# Antibody edits at the surface of a bacterial replication initiation protein

The antibody Fv in this series covered a compact patch of a bacterial replication initiation protein. Part of that surface was a basic loop with its flanking strands, and part was a neighbouring helix bearing acidic side chains. Every structure and every effect on binding described here came from computational prediction, with nothing measured.

Target sequence: SSTYSIRMYELLQQFRSTGDRTIAIDDFRTMLAVEDKYQQFKDLNKMIIKPAIAELNEKSDLVVTVETIKKGRTVVALHFRFKEDKQIKMTI

Starting antibody: VH: QVQLVQSGAEVKKPGASVKVSCKAFGYTFTEYDIHWVRQAPGQGLEWVGWIWFKNGDINYAQKFQGRVTMTRDTSISTAYMELSRLRSDDTAVYYCARRNFDLHSLDIWGQGTMVTVSS VL: DIQMTQSPSSVSASVGDRVTIACRASESTRKYLNWYQQRPGKAPQLLIYAASNLQSGVPSRFSGSGSGTDFTLTINSLQPEDFATYYCQQDKGLSDTFGGGTKLEIK

Structure prediction before any mutation:
């Protein structure tokens, strides 16, 4: 499992009682310790976000989706929706 | 030459609506969002909302939610702001401005449209 | 929404003076803080973006600094054409917010 999948799992577990979380993109970068990487969102999404979500959906007890929140073409936040999978598949 | 040209001044009565246009020149308008900002006489700048030119996505300041509608016509490179149920404190110059996503800022402004609401 | 507070609301200064204008945000804007100049009767113009970068065509006597919540605009060697109102504006959030403005008057 990637370090980013683990960090994302820990981040989402802080808010599991609500089942969703909106996080400003720069706060998300800080929480995943990627402030200096993939400055364009398309690269961040390709290299970190999509793979981490795919791994969480395959190997963890969470079912996760994400939507972008945009100001024009700028991604300013991410809205995560997640819930526990009743058939637990925790392999991370 | 990059510019935004707005429609002319309007005088309206309370309760009416006004629709201000903002035509873009000299750039690929689908790559930029348009912000609307107003300024009452002698007052500061107040953000009204934005529209993403490419797909029409909008975001309005809470103060104007329910009274403002922003649209665009991509075939003529024009954005519109309509404000309804006008009252005297809506008297202001209304500006459109282009947001440059690389600069995270409003880099080109229209000349402004004076809207006067009086009995 | 992030609230922006500018100070002072007005300042009087002489040609050649150094003037500093402050902008404070209610929560961190990171570096997404812009400065605009508005001359009487004209539309605002972008002066500084991302806290410290001069827009093309802006004289080097203008400078911006700060990050997070506290930002400053400095004008070194004030010129007669700098008589204007200056606004800060945050671009971090989905909404924009402007400071209340600082009117710079030339003595």
């Amino acid at each position: 499992s990637s370090t980013y999948s683990i960090r994302m799992y820990e981040l989402l577990q802080q808010f599991r009682s609500t089942g969703d979380r909106t996080i400003a993109i720069d706060d998300f970068r800080t929480m995943l310790a990627v402030e200096d990487k993939y400055q364009q969102f398309k690269d961040l999404n390709k290299m970190i976000i999509k793979p981490a979500i795919a791994e969480l959906n395959e190997k963890s007890d969470l079912v996760v989706t994400v939507e972008t929140i945009k100001k024009g073409r700028t991604v300013v936040a991410l809205h995560f929706r997640f819930k526990e999978d009743k058939q637990i598949k925790m392999t991370i | 030459q990059v510019q935004l040209v707005q429609s002319g001044a309007e005088v309206k009565k309370p309760g009416a609506s006004v629709k201000v246009s903002c035509k873009a020149f000299g750039y690929t308008f689908t790559e930029y969002d348009i912000h609307w900002v107003r300024q009452a006489p002698g007052q500061g700048l107040e953000w009204v909302g934005w529209i993403w030119f490419k797909n029409g996505d909008i975001n309005y300041a809470q103060k104007f939610q329910g009274r403002v509608t922003m649209t665009r016509d991509t075939s003529i490179s024009t954005a519109y702001m309509e404000l309804s149920r006008l009252r005297s404190d809506d008297t202001a110059v209304y500006y459109c401005a282009r947001r440059n996503f690389d600069l995270h800022s409003l880099d080109i402004w229209g000349q402004g449209t004076m809207v006067t609401v009086s009995s | 929404d992030i609230q922006m507070t500018q100070s002072p609301s007005s300042v009087s200064a002489s040609v050649g003076d150094r003037v500093t204008i402050a902008c404070r945000a209610s929560e961190s804007t990171r570096k997404y803080l812009n400065w605009y100049q508005q001359r009487p009767g004209k539309a605002p113009q972008l002066l500084i973006y991302a806290a410290s970068n001069l827009q093309s065509g802006v004289p080097s006597r203008f400078s911006g600094s700060g990050s997070g919540t506290d930002f400053t605009l400095t004008i070194n060697s004030l010129q007669p054409e700098d008589f204007a109102t200056y606004y800060c504006q945050q671009d971090k959030g989905l909404s924009d917010t402007f400071g209340g403005g600082t009117k710079l008057e030339i003595k």

HC and LC mark the antibody's heavy and light chains, each numbered sequentially rather than by an antibody scheme.

In the starting model, the heavy chain and CDR-L3 surrounded the target stretch from I69 to V76, including the loop residues G72 and R73. CDR-L1 faced target D26, D27 and T30 on the helix. Each variant was made from, and compared with, the best design so far, called the reference.

## Around the target loop

LC G93N was predicted to be severely damaging. This CDR-L3 glycine had made a backbone hydrogen bond to target K71, and with asparagine the antibody could not be placed reliably. Glycine allows close approaches and backbone angles that most residues resist, so a side chain may have disturbed the fit.

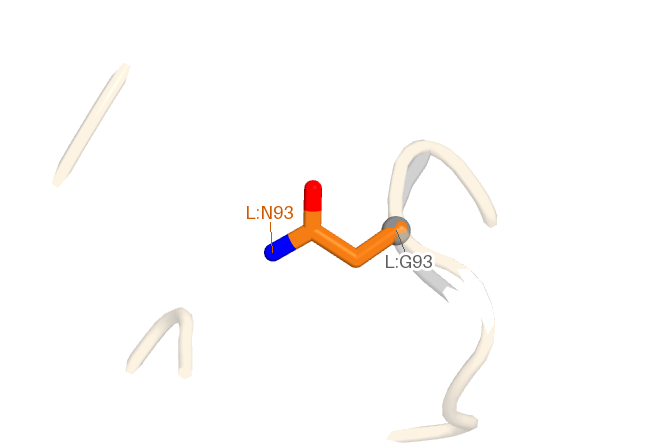
LC G93N overlaid on the reference pose, with old in gray and new in orange; target residues, blue in the close-ups, were too distant to draw here. In every panel, a dashed line is a polar contact in that particular model; the description keeps to bonds found in a majority of the models.

HC F101D, in CDR-H3, was also predicted to do heavy damage. The phenylalanine ring had rested against target R73, whereas the aspartate variant had no dependable docking arrangement. An acid beside an arginine looks attractive on paper, but in this sequence background the opportunity evidently was not enough.

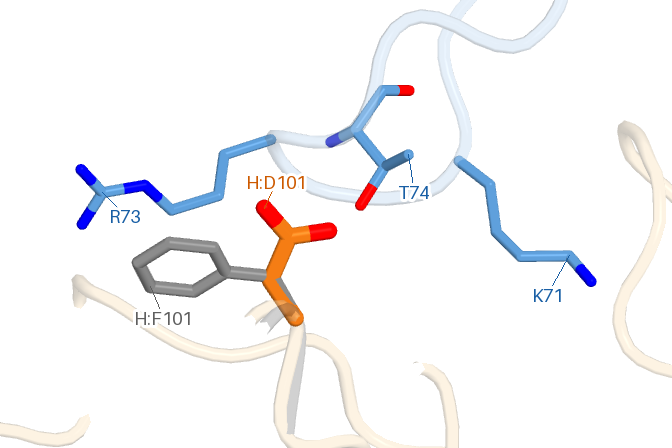
HC F101D superimposed on the reference pose beside target K71, R73 and T74.

For HC D33Y, the prediction was strongly damaging. The short CDR-H1 aspartate had lain against target G72, and no trustworthy complex emerged with tyrosine. Because a glycine lets its partner come right up to the backbone, there may have been too little room for a ring.

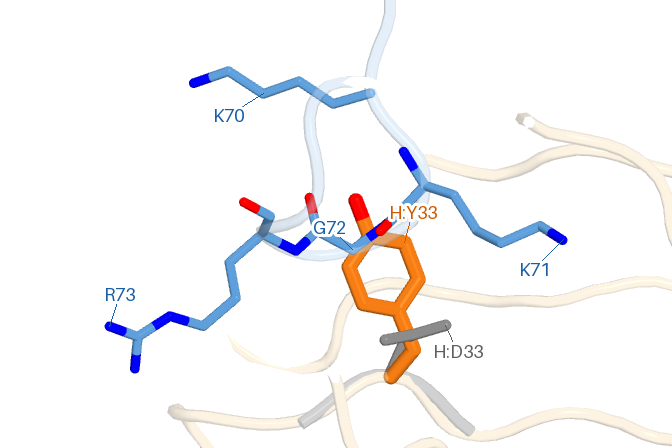
HC D33Y laid onto the reference pose near target K70, K71, G72 and R73.

## The light chain at the helix and strand

LC R30K was predicted to be tolerated, with no real change, so the reference kept arginine. That arginine had formed a salt bridge with target D27, lain against D26, and hydrogen-bonded to T30 and the D26 backbone. Lysine retained only the D26 packing and the T30 bond, suggesting that the salt bridge contributed little.

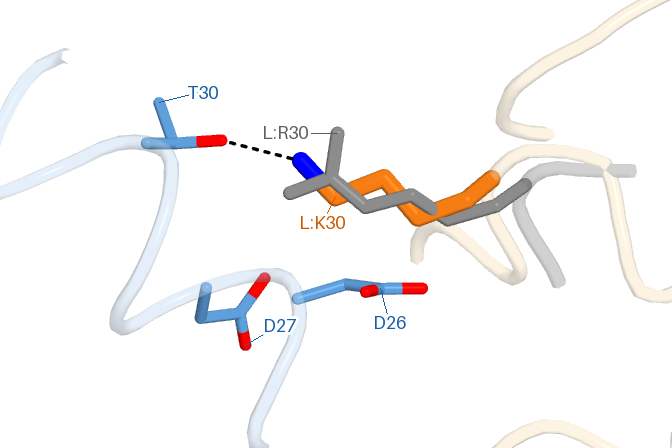
LC R30K with target D26, D27 and T30.

The charge reversal LC D96K came out as severely damaging in the prediction. LC D96 had joined LC D91 in salt-bridging target K71, and the lysine variant had no credible placement. The likely cause was a positive charge introduced into the acidic site that received the target's own lysine.

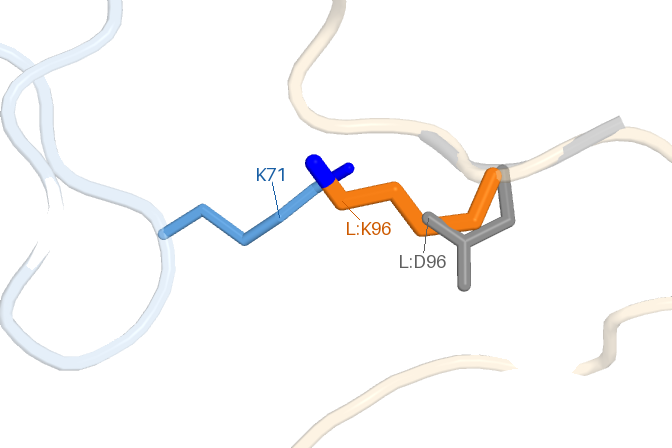
LC D96K overlaid on the reference pose next to target K71.

## Both sides of the loop

HC H104R was predicted to be advantageous, and this variant became the reference. Histidine had only grazed target T74, while arginine settled against it. The longer, more flexible side chain probably closed a gap between CDR-H3 and the strand. No salt bridge appeared, so reach seemed a better explanation than charge.

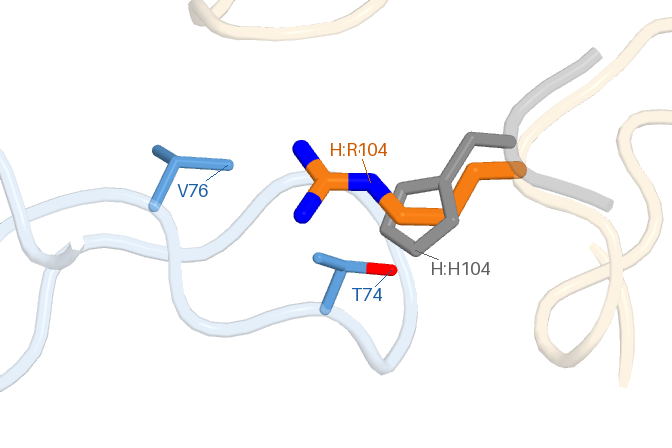
HC H104R with target T74 and V76.

HC W52T was computed to be highly damaging. The CDR-H2 tryptophan had covered target G72 and R73, and with threonine the binding arrangement became uncertain. A broad indole can lie across exposed backbone and an arginine side chain together, a surface that a small branched residue presumably could not replace.

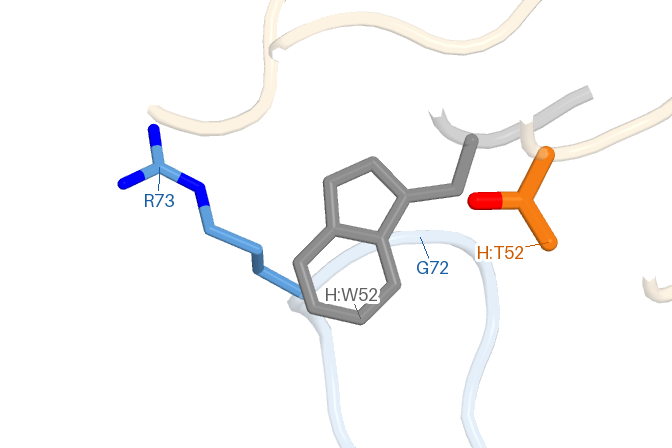
HC W52T with target G72 and R73.

LC G93L likewise brought severe predicted damage. Where glycine had made its backbone hydrogen bond to target K71, leucine left no reliable complex to inspect. A polar and a hydrophobic replacement had now fared alike, which pointed to a need for glycine's small size or backbone freedom.

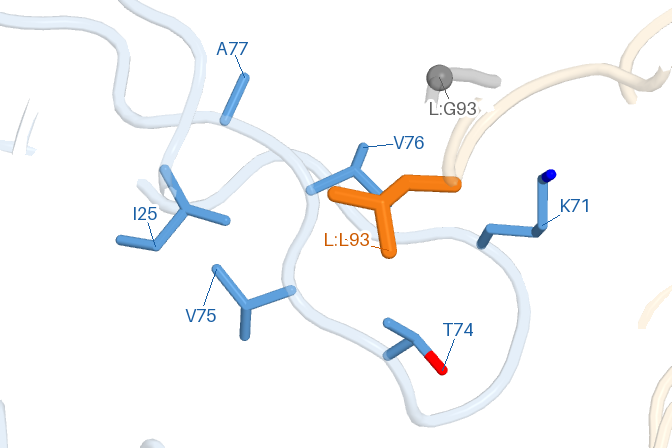
LC G93L superimposed on the reference pose among target I25, K71, T74, V75, V76 and A77.

## CDR-L1 and the heavy-chain loops

With LC R30Y, the prediction was advantageous, and tyrosine was carried forward alongside HC R104. In the reference, LC R30 had by now only packed against target D26 and hydrogen-bonded to T30. Tyrosine kept those contacts and added hydrogen bonds to target D27 and the D26 backbone. A rigid ring with a polar tip apparently suited this acidic helix better than a flexible cation, even though LC E27 also ended up near the like-charged target D27.

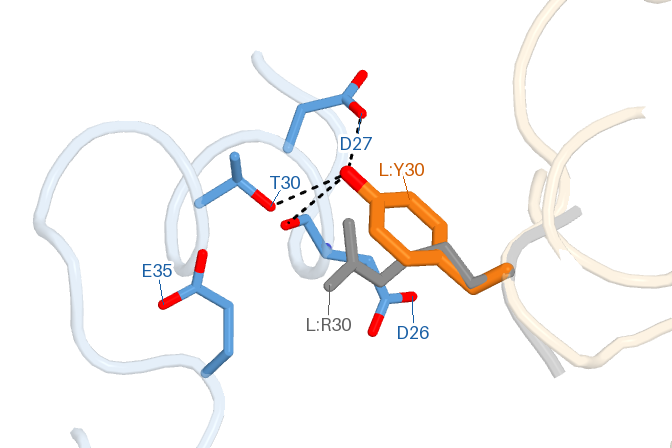
LC R30Y with target D26, D27, T30 and E35.

HC F101D and LC T29I, made together, were predicted to be advantageous, and both entered the reference. Phenylalanine had rested on target R73 and T74. Aspartate stayed against R73 and hydrogen-bonded to its backbone and to T74. Neither residue at LC position 29 touched the target consistently, so any effect there was probably indirect.

The new hydrogen bonds offered a plausible gain, yet HC F101D alone had been highly damaging in the starting design's prediction. The difference could have come from LC T29I, from the previously adopted HC H104R and LC R30Y, or from a combination, so neither edit could be credited alone.

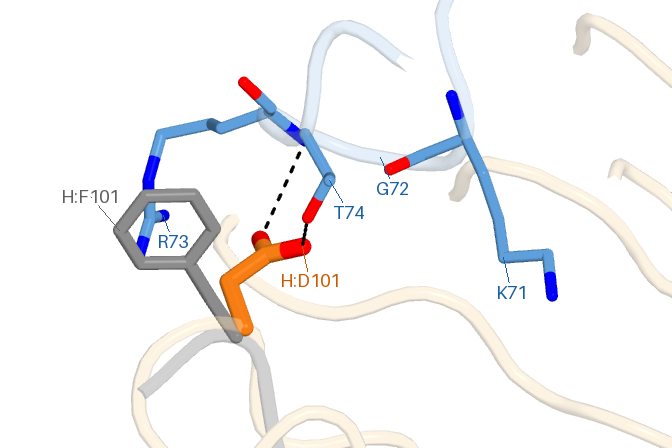
HC F101D with target K71, G72, R73 and T74.

Pairing HC D33N with LC Y32D was predicted to be strongly damaging. At HC position 33, packing on target G72 gave way to contact with K71 and a hydrogen bond to the G72 backbone. At LC position 32, a tyrosine that had lain against target D26 and hydrogen-bonded to it became an acid close to that acid. This repulsion looked the likelier cause, although the edits were not tested separately.

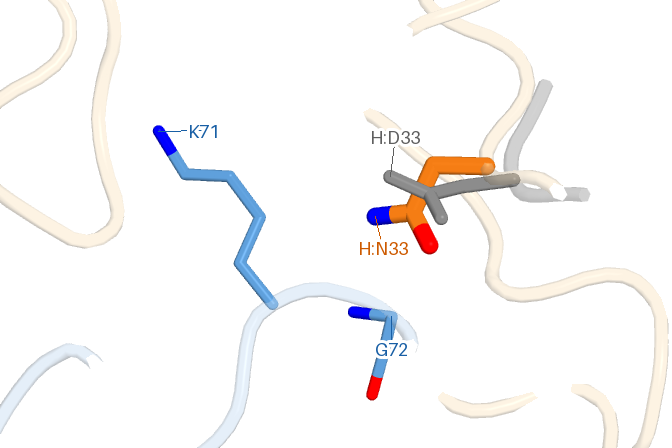
HC D33N with target K71 and G72.

## The light chain across helix and strands

LC K92D was severely damaging by prediction. In the reference, this CDR-L3 lysine had formed a salt bridge with target D27, and the aspartate variant could not be docked with any certainty. Attraction had probably turned into repulsion at the acidic helix.

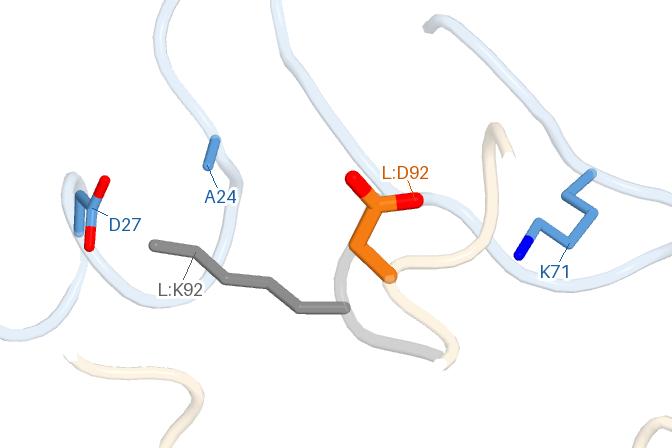
LC K92D laid onto the reference pose near target A24, D27 and K71.

LC L94P was predicted to be tolerated but brought no gain, and leucine stayed. Proline preserved the hydrophobic contact with target I69 and V76 and extended it to A77. Elsewhere, HC D33 gained a hydrogen bond to the target G72 backbone, and LC K92 met target A24. In exchange, HC W52 lost contact with target R73, and HC R99 lost its hydrogen bonds to target T74 and the K71 backbone. These gains and losses may have roughly cancelled.

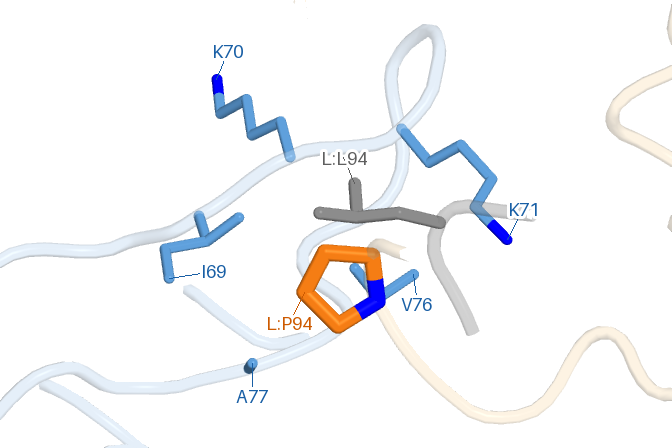
LC L94P with target I69, K70, K71, V76 and A77.

LC Y30N was predicted to be damaging, though less drastically than the charge reversals. Tyrosine had engaged target D26, D27 and T30, while asparagine merely brushed D26. Nearby LC Y32 also lost its packing and hydrogen bond with target D26. Since arginine, lysine and tyrosine had all reached the helix from position 30, asparagine was probably too short.

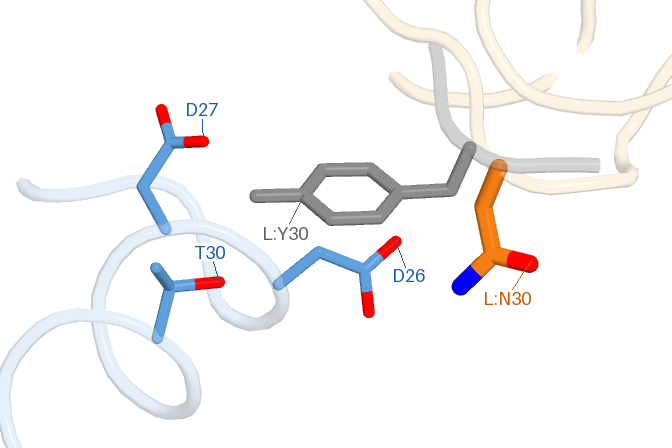
LC Y30N with target D26, D27 and T30.

## The rim and base of the loop

HC E31D was tolerated in the prediction, finishing about level with the reference, which was retained. Glutamate had formed a salt bridge with target R73, and the shorter aspartate hardly reached it. That bridge therefore seemed to add little, as is common for ion pairs that compete with water.

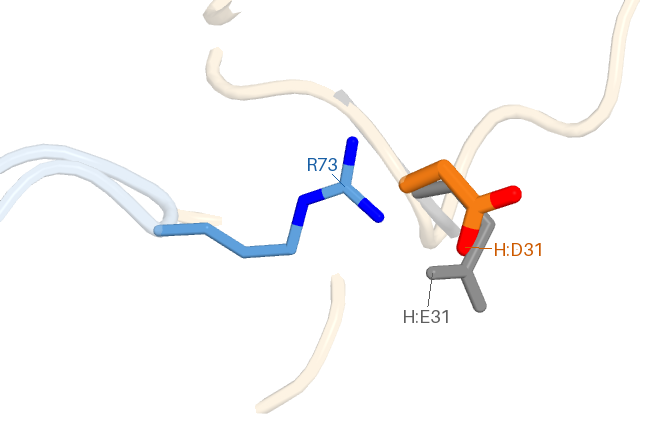
HC E31D with target R73.

The combination of HC D33E and LC D96Q was predicted to be highly damaging. Glutamate kept the contact with target G72, added a hydrogen bond to its backbone, and reached K71. Glutamine, however, traded the salt bridge to target K71 for a glancing contact, and HC D101 lost its bond to the target R73 backbone. Losing the charge at LC position 96 was a plausible cause, consistent with LC D96K, but crowding from the longer HC side chain could not be excluded.

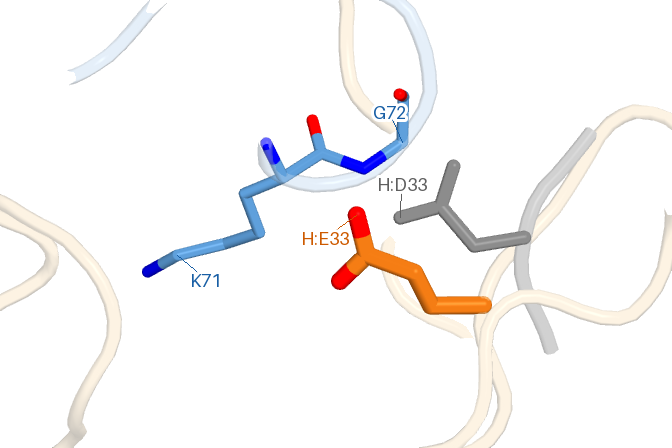
HC D33E with target K71 and G72.

HC W52Y was predicted to be tolerated and essentially neutral, so tryptophan remained. Tyrosine still covered target G72, although it gave up the contact with R73. Set beside the threonine variant, this suggested that an aromatic face over the glycine mattered more than touching the arginine.

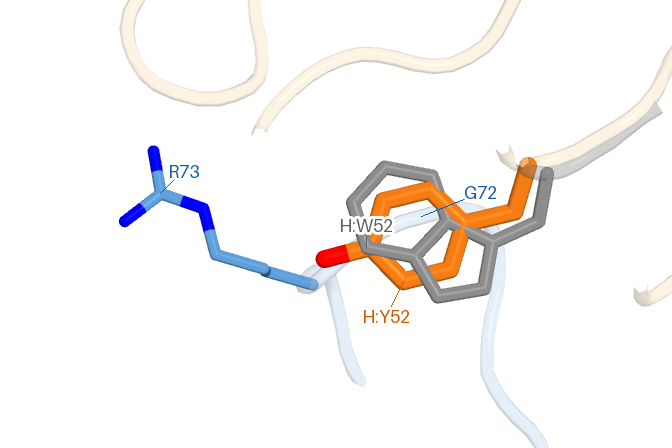
HC W52Y with target G72 and R73.

## The whole interface

The best design overall was the reference formed by adding HC F101D and LC T29I to HC H104R and LC R30Y. It was predicted to be far better than the start, with moderate confidence in the modelled interface.

Final antibody: VH: QVQLVQSGAEVKKPGASVKVSCKAFGYTFTEYDIHWVRQAPGQGLEWVGWIWFKNGDINYAQKFQGRVTMTRDTSISTAYMELSRLRSDDTAVYYCARRNDDLRSLDIWGQGTMVTVSS VL: DIQMTQSPSSVSASVGDRVTIACRASESIYKYLNWYQQRPGKAPQLLIYAASNLQSGVPSRFSGSGSGTDFTLTINSLQPEDFATYYCQQDKGLSDTFGGGTKLEIK

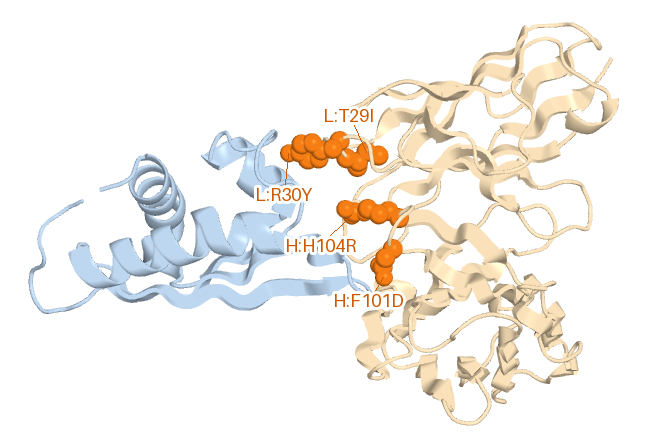
The final complex, with the target in pale blue, the antibody in pale orange and side chains that differ from the start as orange spheres.

Around the target loop, the predictions favored an acidic site for target K71, built from LC D91 and D96, with glycine at LC 93. Target G72 was best covered by an aromatic residue at HC 52 and probably a small one at HC 33. Leucine or proline at LC 94 served the hydrophobic target residues I69 and V76. In CDR-H3, arginine was preferred to histidine at HC 104, while aspartate at HC 101 was favored only in company with the other retained edits. HC W50, HC R99 and LC D91 made contacts but were never varied.

At the helix, the predictions favored a long hydrogen-bonding side chain at LC 30, with tyrosine the best tried, supported by LC Y32 and the positive charge of LC K92. They argued against new acids facing target D26 and D27, a positive charge at LC 96, added bulk at LC 93 or HC 33, and short side chains in place of the rings at HC 52 and LC 30.